The target is the DNA mismatch repair protein MutT from Chloroflexota, possibly a single domain of it. The site is a patch of strands and adjoining loops, and the binder is a nanobody, numbered sequentially along its chain.

Target sequence: MEKLNYCSNCSGPIKFLKKHYYCNNCKTIIYLDPKVAVAAIIFQNQSILLVKRAINPSMGSWSFPSGFVDRGEKLEDALKREVMEETNLKIEVSNLIGVYSYNDNPIILCAYEAKVLSGNIKMNHEIDEVKEFLLTELPELAFDHDIQIINDWKKQS

Starting nanobody: QVQLVESGGGSVQAGGSLRLSCAASGSTGNILRMGWYRQAPGKQRELVAAINSDGETNYADFVKGRFTISRDNAKNTVYLQMNSLKPEDTAVYYCKASVRDRQSRFSNVIYWGQGTQVTVSS

The target's strands present acidic D128, E129 and E132, while its loops offer hydrophobic I121 and M123. All structures and outcomes here come from prediction, and none has been measured. Each step makes replacements in the template, the best nanobody so far.

What happens with R to T at position 105 and S to T at position 107, both in CDR3? The pair is predicted to be severely damaging. R105 and S107 hydrogen-bond to the backbone of target G119 and E132, respectively. The variant has no reliable pose, so its contacts cannot explain the loss.

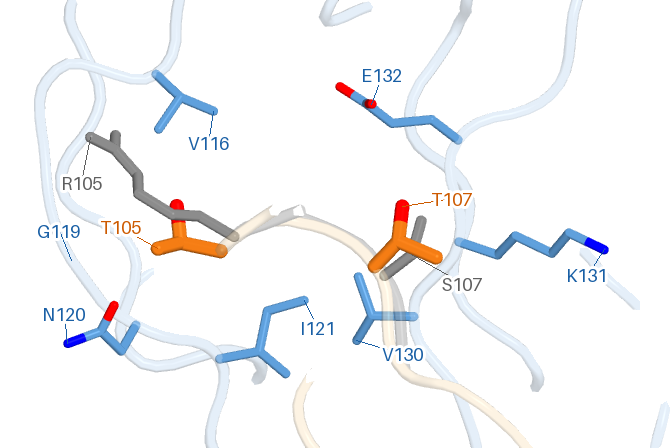
Replacements at 105 and 107 near target G119 and E132, with old side chains gray, new ones orange and target residues blue. These views use one predicted model apiece and draw its polar contacts as dashes; only those that persist from model to model count as bonds in the text.

How do E to Q at position 56, in CDR2, and R to M at position 105 fare? The predicted effect is negative. Q56 keeps the hydrogen bond to the backbone of target H125 and adds another to that residue. M105 loses the bond to target G119 and only grazes the loop, a possible cost.

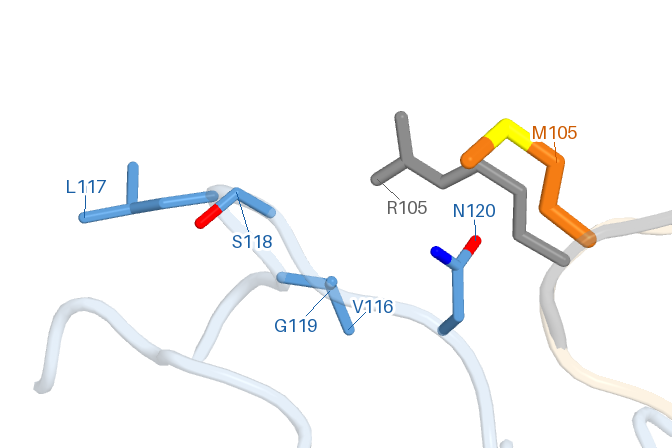
R to M at position 105, near target G119 and N120.

What about Y to K at position 59, K to T at 96, R to S at 105 and I to L at 110? The predicted effect is strongly negative, and no dependable pose emerges. K96 forms salt bridges with target D128 and E129 that neutral threonine cannot make, though any of the four replacements could contribute.

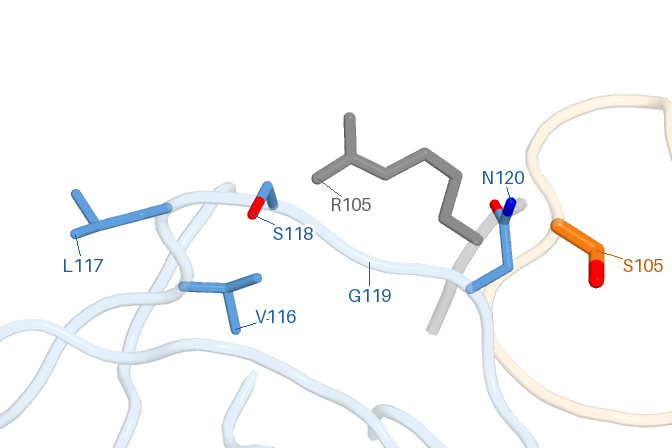
R to S at position 105, overlaid on the template's pose near target G119 and N120.

What follows from S to N at position 104 and F to L at 106? These are predicted to be advantageous, and the variant becomes the template. Longer than serine, N104 reaches target E132 with a hydrogen bond. L106 keeps phenylalanine's packing against target L89, V116 and E132 and adds Q44. Either may supply the gain.

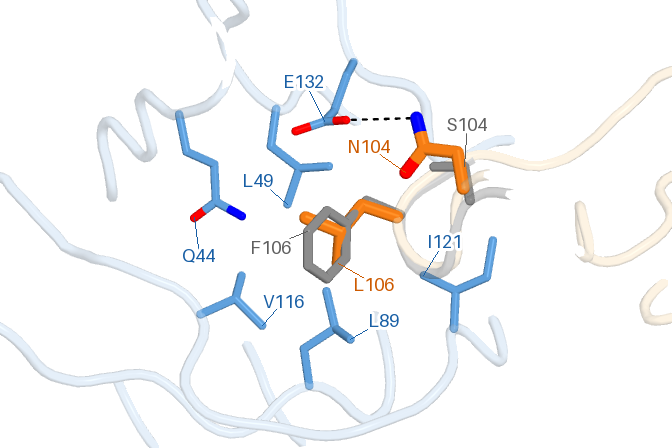
Replacements at 104 and 106, near target Q44, L89, V116 and E132.

How does the new template respond to R to K at position 33, in CDR1, and I to F at 110? The pair is predicted to be very damaging, with no credible pose. R33 lies against target M123, bonds to the I127 backbone and forms a salt bridge with D128. Lysine keeps the charge but lacks the flat, multiply bonding tip. Alternatively, phenylalanine may crowd target E129, where I110 rests.

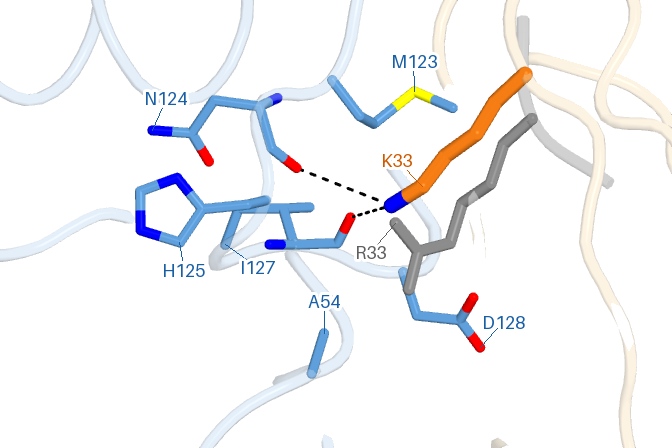
R to K at position 33, near target M123, I127 and D128.

What comes of N to I at position 58 and R to M at 105? The predicted effect is sharply negative. I58 trades hydrogen bonds to the backbone of target A54 and H125 for packing on H125, and binder N52 and E56 each lose a backbone bond too. Position 105 makes little contact before or after, so a disturbed CDR2 is a plausible cause.

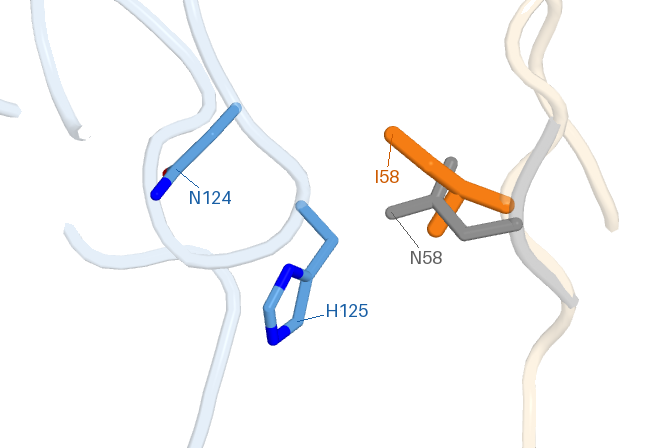
N to I at position 58, with the old binder overlaid on the new pose near target N124 and H125.

What if L to E at position 32, S to N at 53, K to Y at 96 and S to N at 107 come together? They are predicted to be highly damaging, and the pose is uncertain. Glutamate puts a charge where L32 meets hydrophobic target I121 and M123, and tyrosine cannot make the salt bridges of K96. Both are suspects, but neither is isolated.

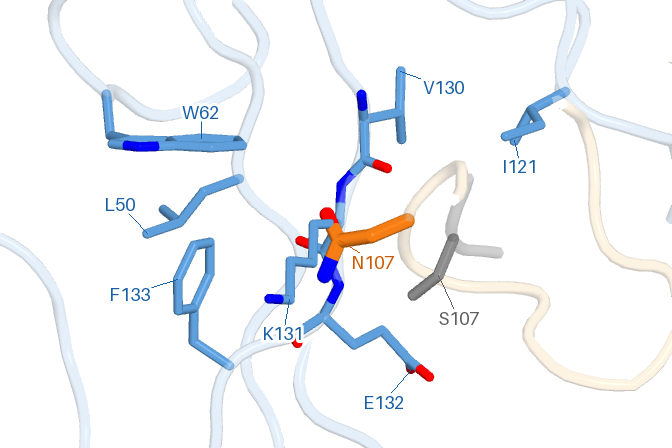
S to N at position 107, overlaid on the template's pose near target K131 and E132.

Where do N to G at position 58 and S to N at 98 lead? They are predicted to be tolerated, without displacing the template. G58 gives up its hydrogen bonds, while N98 packs on target M123 and bonds to the D128 backbone. The changes may offset each other, or the bonds at 58 may be dispensable.

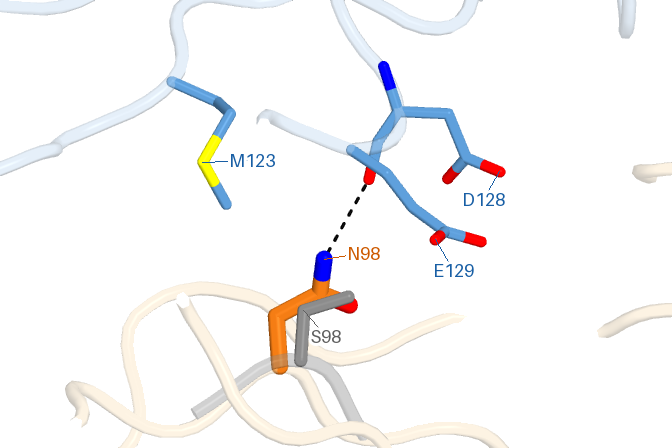
S to N at position 98, near target M123, D128 and E129.

What results from R to W at position 33, D to W at 54, N to L at 58 and S to K at 107? The predicted effect is negative. The nanobody adopts another pose, with W33 against target F43 and W153, W54 by E113 and K115, L58 on F43 and L135, and K107 without lasting contact. Losing the salt bridge to target D128 while adding hydrophobic bulk may favor this other surface.

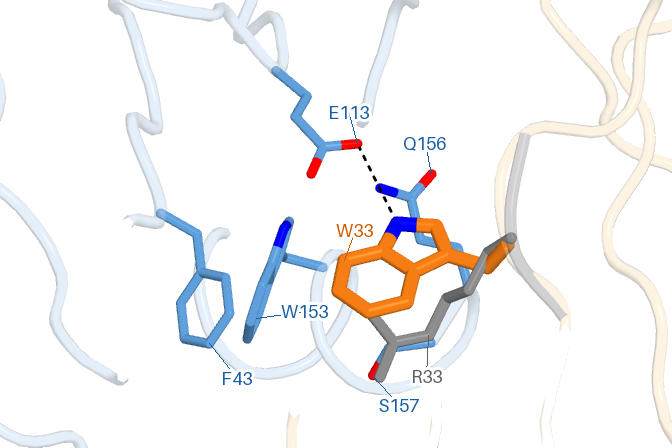
R to W at position 33, with the old binder overlaid on the new pose near target F43, E113 and W153.

How do R to L at position 105 and S to D at 107 compare with the template? They are predicted to be heavily damaging. L105 only brushes the target. D107 still meets target K131 but loses the bond to E132, and binder N108 loses its backbone pairing with target V130. A negative charge beside this acidic strand may push CDR3 out of place.

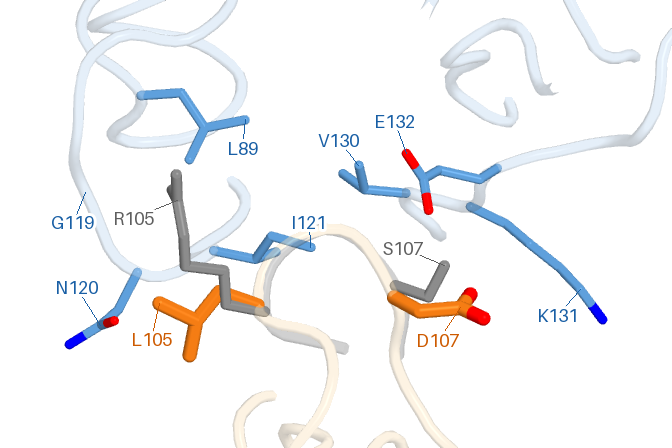
Replacements at 105 and 107, near target I121, V130, K131 and E132.

What do S to T at position 107 and N to T at 108 bring? The predicted effect is positive, and both enter the template. T107 gives up the bond to target E132 but packs along V130, K131 and E132. T108 keeps the pairing with target V130 and adds contact with M123. Threonine favors extended backbones, which may suit this strand. T107 also appeared in the first step, so its effect apparently depends on the accompanying residues.

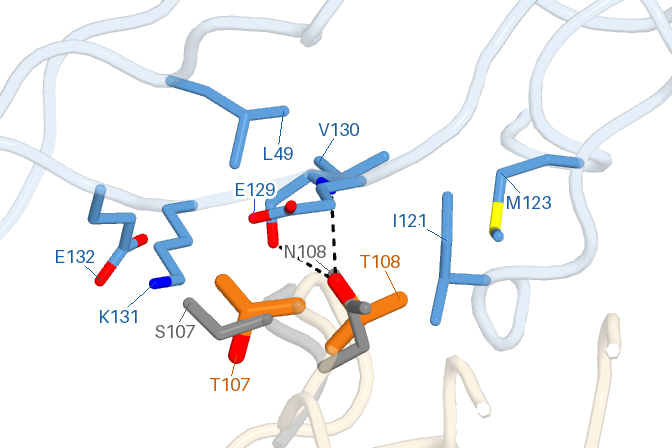
Threonines at 107 and 108, near target M123, V130, K131 and E132.

What about S to V at position 98 and R to T at 105? The predicted effect is neutral, so the template stays. V98 exchanges a hydrogen bond to the backbone of target D128 for packing on M123 and E129. T105 loses arginine's latest contacts with target G119 and N120 and only skims I121. Gains and losses may cancel.

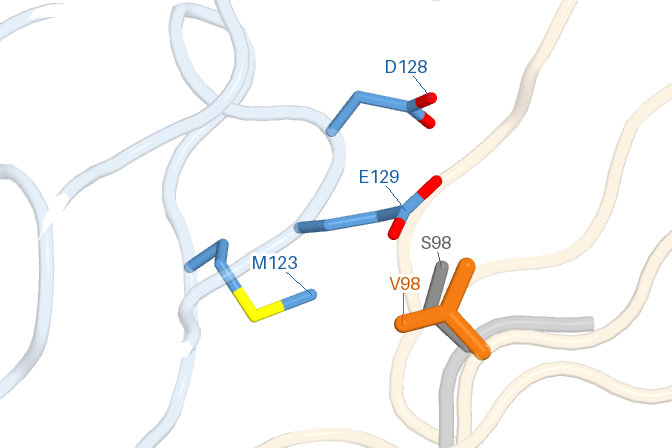
S to V at position 98, near target M123, D128 and E129.

What happens with R to T at position 33 and T to V at 107? The predicted effect is strongly negative, with no trustworthy pose. Valine keeps the shape of T107, though not its hydroxyl. Short, neutral T33 cannot form the salt bridge with target D128, making it the likelier cause.

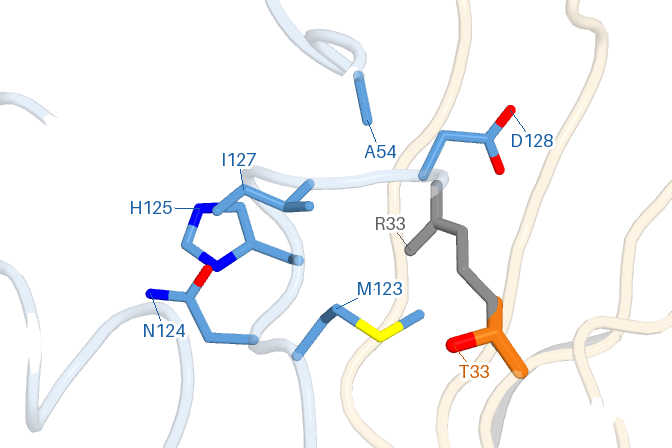
R to T at position 33, overlaid on the template's pose near target M123 and D128.

How do S to V at position 98, R to T at 105, L to I at 106 and I to P at 110 fare together? They are predicted to be advantageous, and all four join the template. V98 again packs on target M123 and E129, while T105 now hydrogen-bonds to N120 and keeps the backbone pairing with I121. I106 adds target L49 to L89 and V116. P110 stays against target E129 and may stiffen CDR3. The first two replacements were neutral as a pair, so the gain probably depends on I106, P110 or both.

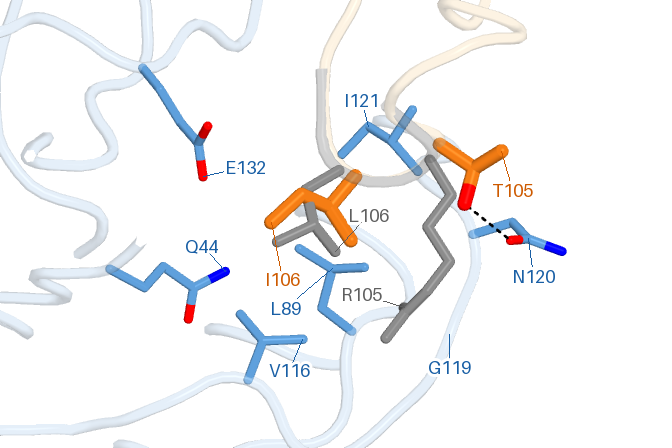
Replacements at 105 and 106, near target L89, V116, N120 and I121.

What follows from R to P at position 33, Y to G at 59, T to I at 105 and T to L at 107? The set is predicted to be severely damaging, and no convincing pose appears. Proline cannot form the salt bridge with target D128, and isoleucine lacks a hydroxyl for N120. Individual costs cannot be separated.

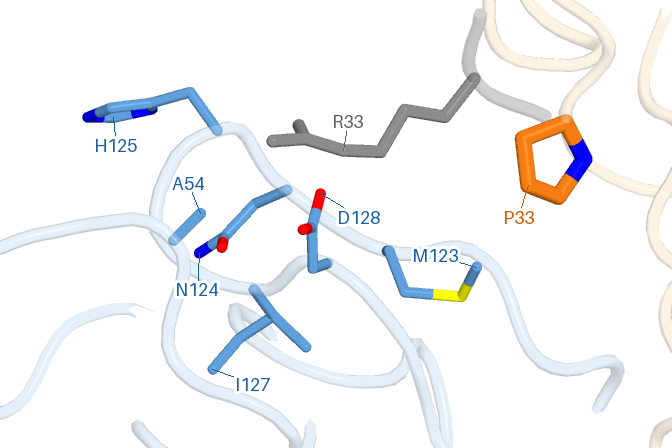
R to P at position 33, overlaid on the template's pose near target M123 and D128.

What do R to Q at position 33 and E to K at 56 do? The predicted effect is negative. Q33 hydrogen-bonds to target D128 but loses the salt bridge and the packing on M123, and binder K96 also loses its bridge to D128. K56 lets go of target H125. Weaker charge pairing probably contributes.

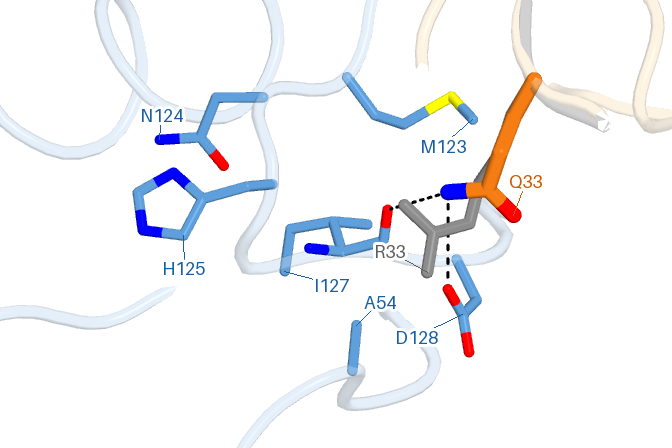
R to Q at position 33, near target M123 and D128.

The best design overall carries V98, N104, T105, I106, T107, T108 and P110, all in CDR3. It is predicted to be far better than the start, with a confidently modelled interface.

Final nanobody: QVQLVESGGGSVQAGGSLRLSCAASGSTGNILRMGWYRQAPGKQRELVAAINSDGETNYADFVKGRFTISRDNAKNTVYLQMNSLKPEDTAVYYCKAVVRDRQNTITTVPYWGQGTQVTVSS

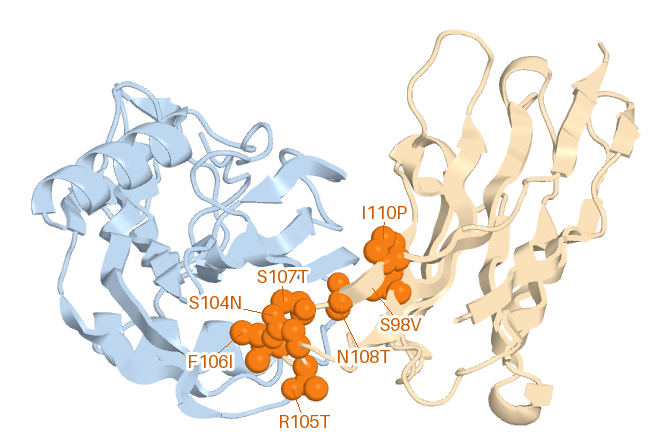
The final complex, with the target pale blue, the binder pale orange and side chains that differ from the start as orange spheres.

The predictions favor positive charge facing target D128 and E129, supplied by binder R33 and K96. Every variant replacing either fares worse, although always with other replacements present. They also favor hydrophobic L32 and V98 against target M123, and polar N52 and E56 along the target backbone from M123 to H125.

In CDR3, the favored pattern is a hydrogen-bonding residue at 104 for target E132, an aliphatic one at 106 for L49, L89 and V116, and compact threonines at 107 and 108 along the V130 strand. T105 and P110 fit in this company. The predictions argue against charge at 32 or 107, bulky hydrophobic residues in CDR2, and anything that disrupts the salt bridges to target D128 or the backbone pairing with V130.